User: How does a binder grip a patch made largely of leucine, alanine and proline, with few polar side chains to pair with? That is the problem at this mostly helical site on an NYN domain-containing protein from Gordonia phosphorivorans.

The target: MNATISIPSYRDVCAQRRLVLVDIENAARGATTSPDHVQTLRAEISHTLHLGAWDQIIVGCSHYSLLSAKLGWPTARFVVRSGPDGADLALLAELAQIDTSRFAELALVSGDHLFAPAVAAAGIPTTVLSHRTSLSRELRLAANRIRLLSTNHPAAA

The starting nanobody: QVQLQESGGGLVQAGGSLRLSCAASRSISDFIFLNWYRQPPGMQRELVATIFGETNIFYADSVKGRFTISRDRARNTVYLQMNSLKPEDTGVYYCNAISVSRYSPSSYLYWGQGTQVTVSS

This is the structural model for those sequences.
Amino acid sequence: MNATISIPSYRDVCAQRRLVLVDIENAARGATTSPDHVQTLRAEISHTLHLGAWDQIIVGCSHYSLLSAKLGWPTARFVVRSGPDGADLALLAELAQIDTSRFAELALVSGDHLFAPAVAAAGIPTTVLSHRTSLSRELRLAANRIRLLSTNHPAAA
Amino acid sequence: QVQLQESGGGLVQAGGSLRLSCAASRSISDFIFLNWYRQPPGMQRELVATIFGETNIFYADSVKGRFTISRDRARNTVYLQMNSLKPEDTGVYYCNAISVSRYSPSSYLYWGQGTQVTVSS
């Protein structure tokens, strides 16, 4: 019993994985049928959250948006559900199966109040990225940090 | 379709206890969230407690250590045990559930009608 015991530093612990949940249709403010639109949203989300190799990214969408979303964000894992709030429910069902204690942080791209109990119950620091006008009071109160989608993807841009 | 019915509210003196029940008309095993909200007089509704998935439980800071959320799958009922009640706990308490049931894919969010809790000093 003489090996040097390597104790993780605070920086080593903070370099652990982040779980990233993206409701791509919430970010798009509707269904997306264009891979270019998804690529633009991906770029803004990636820049704002500083996405990197330690991020485990799950994108939720309807069956109508799936092809465009896969073409625009091919490296993400997808969960798919159509119908009212379908993407929200698919992401929530996935999150319910994940042991969040294995992640250093949760990031959520949505303003929908349906996520507020999940964010409150996650037990890890949580960042919410949303359009200002779509951010529910309940979700704002549940999150540790709020970031805003500030780039409008208008035809004028 | 799912119906949620709260019961167990009433008038209680400060320091007292109440147990709220929320009976579901179908199995609660299909719910990914089971929540209690409250709406204090003249205020916005706020989250009080939640069960998420199998093991995640949340309590608002204002109720931690005093309230306990639980469920009984055999009775399809969610409970909120409220101890050491304070006047600021007064409000209408609502049960809320989210389901991903394949039997009702267009109906996923359910609210009870609420039960009044009044805590006097």

Advisor: Numbering each chain sequentially, the binder's I32, F33, F52 and F58 cover target helices bearing L92, A96, P117 and A121. CDR3 reaches the target's L89 and L114, while framework residues Q44 and R45 hydrogen-bond to target R137. All structures and binding effects here are computed, not measured.

User: The first round mutates CDR2's G53, which grazes target A96. What's the verdict on G53Y?

Advisor: Unfavourable, with far weaker predicted binding. No reliable pose emerges, so it is only an inference that this spot needs glycine's small size or flexibility. The starting design remains the current lead.

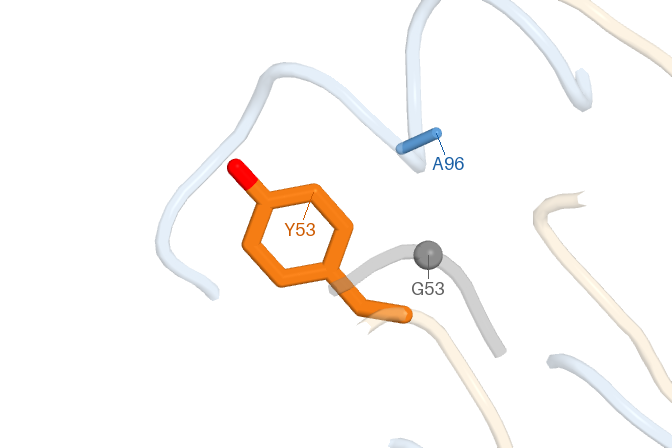
G53Y near target A96, with the old side chain gray, the new one orange and target residues blue. Dashes in these pictures mark polar contacts in a single prediction; the text counts only contacts that most of the models share.

User: CDR2's F52 rests on target L95, A96, A118 and A121. In CDR3, S99 brushes target L89 and L109 meets target L114. Could F52S+S99A+L109I cost the binder some grip?

Advisor: Yes, the predicted grip loosens, and the binder's placement becomes uncertain. Removing an aromatic ring from a nonpolar patch is a plausible cause, though no mutation is isolated.

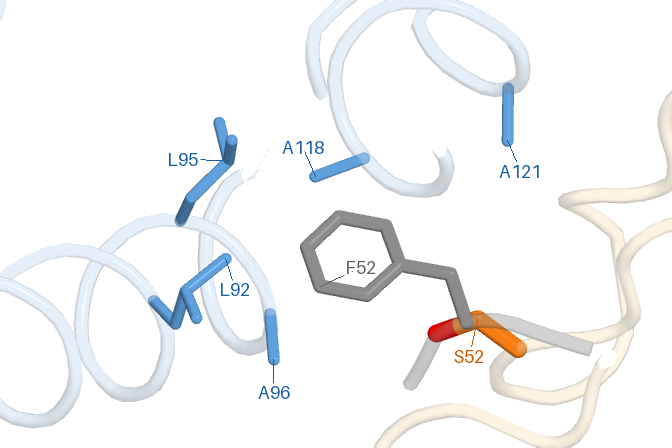
F52S with target L92, L95, A96, A118 and A121.

User: Binder G53 skims target A96, CDR2's F58 covers target A120 and A121, and CDR3's S101 just reaches target R81. Is G53S+F58L+S101G an improvement over the current lead?

Advisor: No, it's a large predicted step backward. With simultaneous mutations and no dependable pose, the cause is unclear.

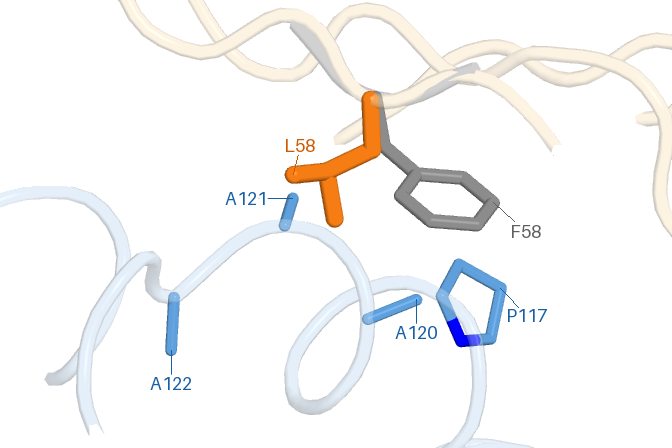
F58L overlaid on the earlier design's pose, with target P117, A120, A121 and A122.

User: True or false: F58L alone, replacing the ring over target A120 and A121, would favor binding.

Advisor: False; it is predicted to disfavor binding strongly, again without a trustworthy pose. Leucine is also hydrophobic, so these alanines may need a broad, flat ring over them. This mutation could by itself explain the previous round.

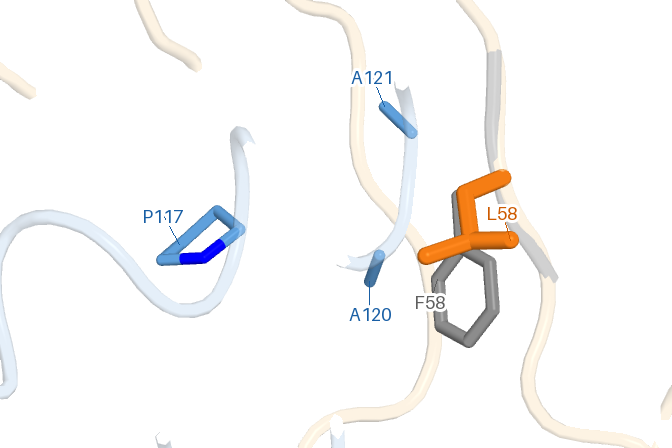
F58L laid onto the earlier design's pose, beside target P117, A120 and A121.

User: CDR3's Y108 lies against target P84, D85, L89 and L114, hydrogen-bonding to D85. What's the verdict on Y108N?

Advisor: Neutral. Predicted binding is about unchanged, and the starting design stays. Asparagine keeps only the contact with target L89, suggesting that tyrosine's other contacts bring little net benefit.

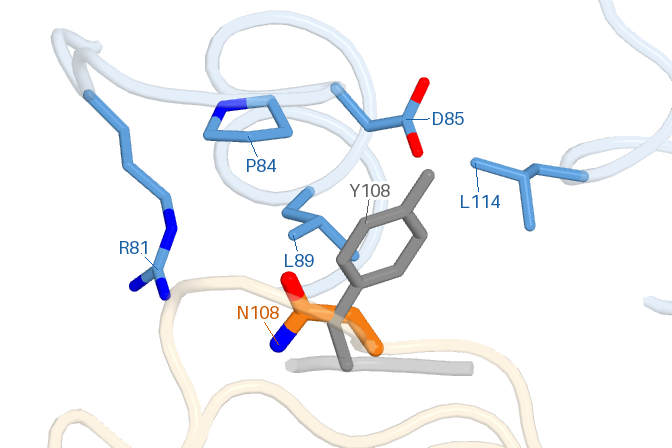
Y108N with target R81, P84, D85, L89 and L114.

User: In CDR3, S104 has no lasting target contact, and L109 leans on target L114. Could S104E+L109E weaken the grip?

Advisor: No, the modelled grip tightens, making this the current lead. E109 hydrogen-bonds to target H113, binder I32 gains contact with target A93, and binder S101 forms a backbone hydrogen bond with target R81. E104 still finds no steady partner. Giving the histidine a polar partner may be what helps, but neither mutation is tested alone.

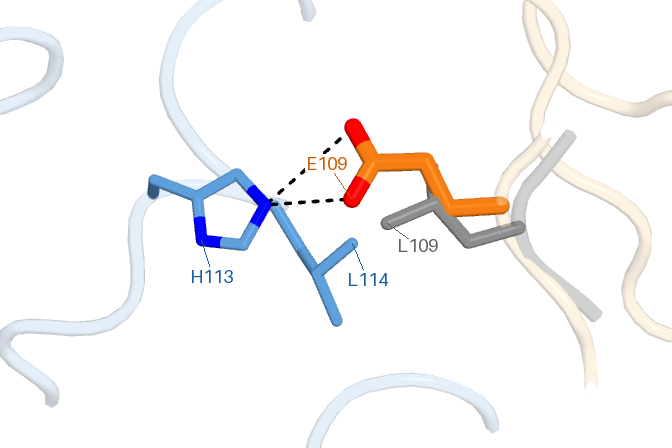
L109E beside target H113 and L114.

User: Back to binder Y108, with its contacts to target P84, D85, L89 and L114. Does Y108H improve on the current lead?

Advisor: Yes, a predicted improvement, and it is carried forward. H108 touches target L89 and hydrogen-bonds to target R81, although binder I32 and L47 lose their respective contacts with target A93 and P117. The bond to R81, which neither tyrosine nor asparagine makes, may explain the gain.

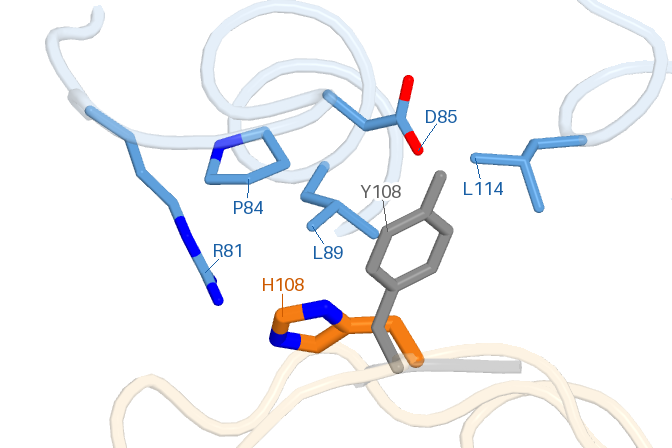
Y108H with target R81, P84, D85, L89 and L114.

User: Binder S101 has a backbone hydrogen bond with target R81. True or false: S101I would favor binding.

Advisor: False; computed binding is essentially unaffected, so serine stays. The bond persists, presumably because it doesn't rely on serine's side chain.

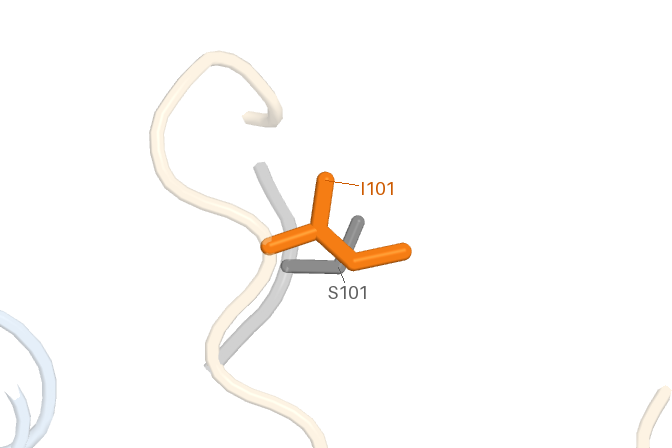
S101I, with no target residue near enough to draw.

User: And the verdict on S101N, a polar replacement at that same link to target R81?

Advisor: Neutral. Expected binding is much the same, and the current lead stands. The backbone bond survives again, so the position seems to accept both polar and nonpolar uncharged side chains.

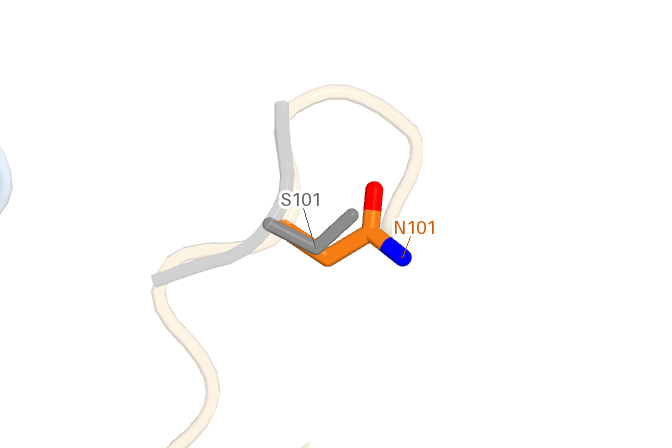
S101N, with no target residue within drawing range.

User: CDR1's N35 sits against target P117, while binder S101 holds target R81. Could N35L+S101E cost some grip?

Advisor: Yes, the predicted grip loosens greatly, leaving no credible pose. Leucine might fit poorly against the proline, or glutamate might disturb CDR3; the two effects can't be separated.

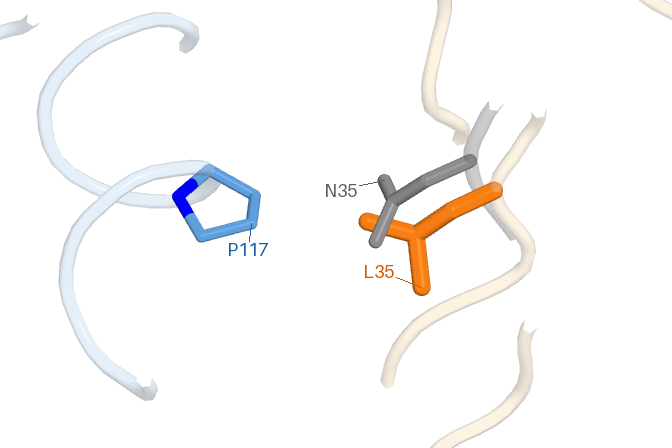
N35L beside target P117.

User: Binder F58 covers target A120 and A121, binder H108 engages target R81 and L89, and binder E109 meets target H113 and L114. Is F58D+H108E+E109V an improvement?

Advisor: No, it's a major computed setback, and the binder can't be placed reliably. Aspartate would put charge against nonpolar alanines, and valine's side chain can't hydrogen-bond to target H113. Any of the mutations could contribute.

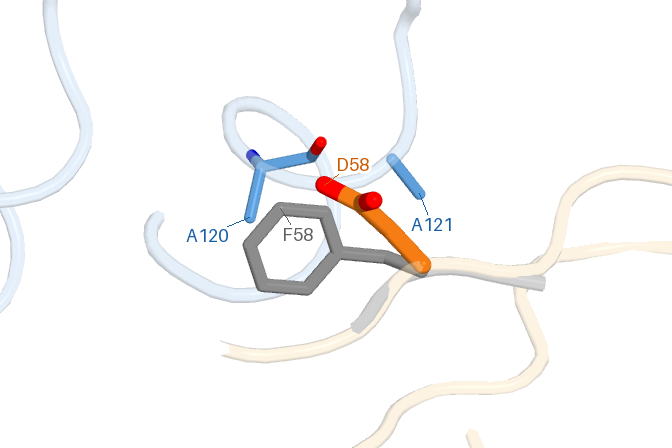
F58D with target A120 and A121.

User: Take binder F58 on those alanines again, and H108 on target R81 and L89. True or false: F58W+H108G would favor binding.

Advisor: True, by prediction, and this becomes the current lead. W58 covers both alanines and adds a hydrogen bond to target A120's backbone, while G108 only grazes target L89. Binder L47 regains target P117 and binder I98 meets target L92, though binder V100 loses a backbone hydrogen bond with target R81. Tryptophan's broad ring and NH donor plausibly suit this surface, but glycine may also help by letting CDR3 resettle.

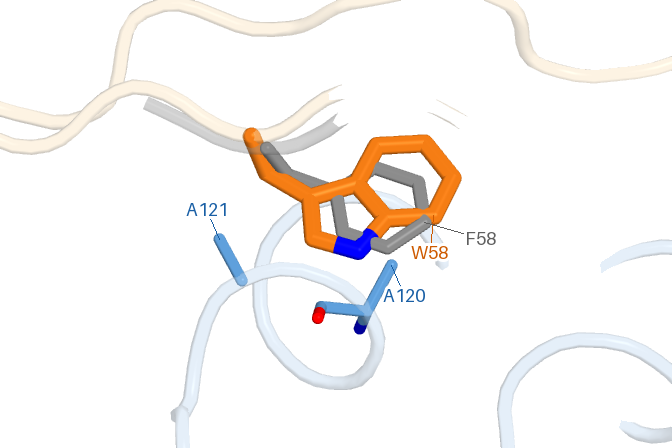
F58W with target A120 and A121.

User: CDR3's R102 lightly touches target R81, and binder E109 hydrogen-bonds to target H113 while resting against it and L114. What's the verdict on R102D+E109Y?

Advisor: Unfavourable, with weaker predicted binding. Y109 keeps glutamate's contacts, D102 has no stable partner, and binder I98 loses touch with target L114. That loss may matter, but the contacts don't clearly explain the result.

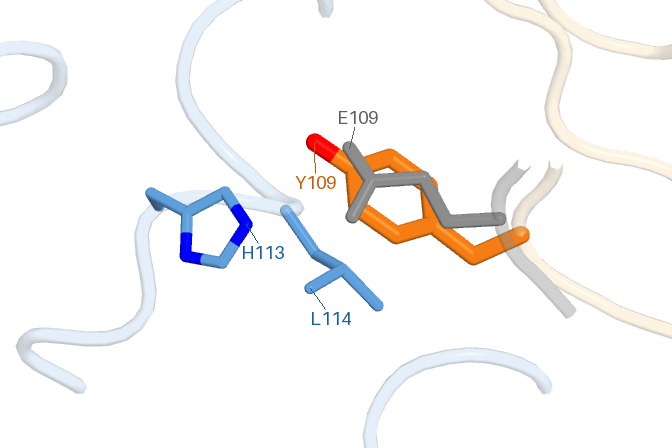
E109Y beside target H113 and L114.

User: CDR3's I98 nestles against target L92 and L114, and its neighbor S99 brushes target L89. Could I98N+S99M loosen the hold?

Advisor: Yes, the modelled hold loosens sharply. N98 scarcely reaches target L114, and M99 still only brushes target L89. Losing a hydrophobic bridge between the leucines is the likeliest reason, although methionine may share the blame.

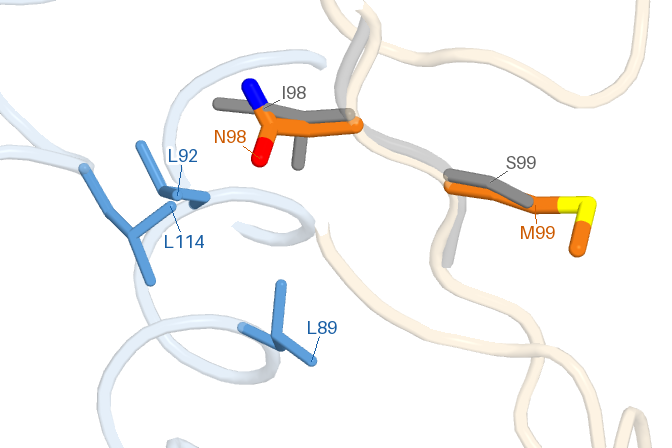
I98N+S99M with target L89, L92 and L114.

User: CDR1's F33 presses on target L92, P117 and A118. Is F33Y an improvement over the current lead?

Advisor: No, it's predicted to be on par, so phenylalanine stays. Y33 keeps those contacts and hydrogen-bonds to the backbone of target L114 and A118. Binder T50 gains target P117, binder F52 trades target A121 for A118, and binder I98 loses target L92. These shifts, or the cost of stripping water from the hydroxyl, may cancel the new bonds.

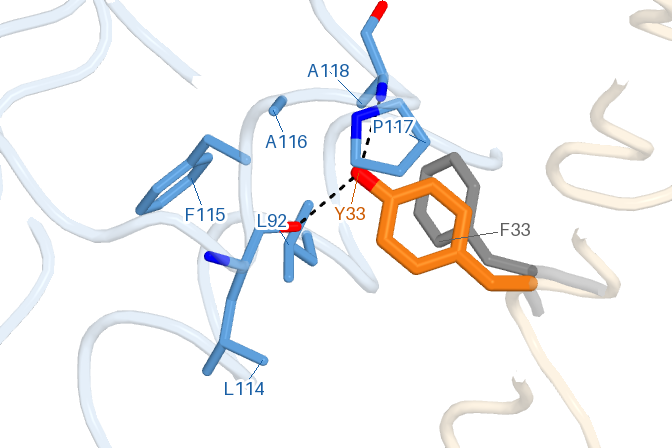
F33Y with target L92 and L114 through A118.

User: In CDR3, Y103 and P105 make no persistent target contact, while S107 hydrogen-bonds to target R81. True or false: Y103D+P105S+S107D would favor binding.

Advisor: True. Predicted binding improves, and all three are kept. D107 forms a salt bridge with target R81 and lies against target L89, while D103 and S105 have no steady partners. The charge pairing is the likely benefit, though it isn't isolated.

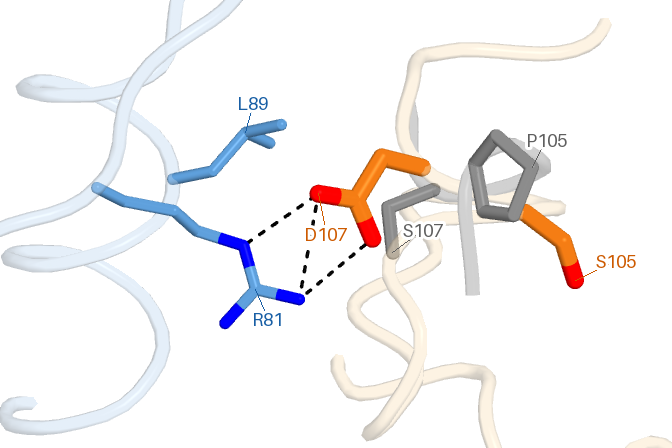
S107D and P105S with target R81 and L89.

User: Which design comes out best overall?

Advisor: The one carrying F58W+Y103D+S104E+P105S+S107D+Y108G+L109E. It is predicted to bind far better than the start, with a confidently modelled interface.

Its sequence: QVQLQESGGGLVQAGGSLRLSCAASRSISDFIFLNWYRQPPGMQRELVATIFGETNIWYADSVKGRFTISRDRARNTVYLQMNSLKPEDTGVYYCNAISVSRDESSDGEYWGQGTQVTVSS

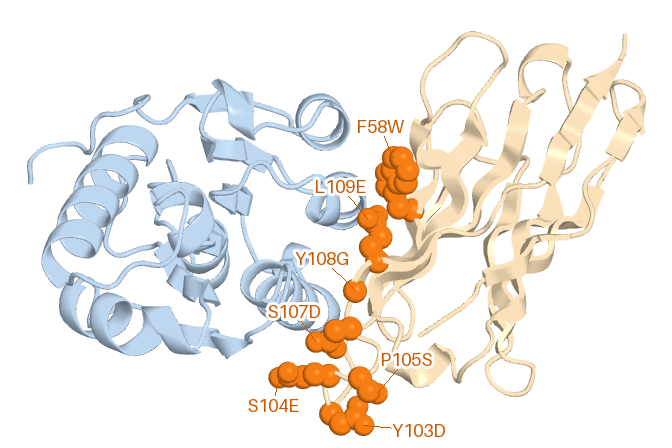
The final complex, with the target pale blue, the binder pale orange and side chains that differ from the start as orange spheres.

User: So what does this target want from a binder?

Advisor: The predictions favor a hydrophobic core with polar partners around it. Binder position 58 suits a broad aromatic ring over target A120 and A121. Position 33 accepts phenylalanine or tyrosine against target L92, P117 and A118. Combined mutations also suggest keeping a ring at 52 and a nonpolar side chain at 98.

Around that core, the favored design pairs binder D107 with target R81 and binder E109 with target H113. It retains binder S101's backbone bond with target R81 and the framework's bonds to target R137. Binder position 108 needs no large side chain.

The predictions argue against bulk at binder position 53, leucine at 58 and, less certainly, charge at 58, a polar residue at 98 or leucine at 35. Extra hydrogen bonds alone don't guarantee better predicted binding.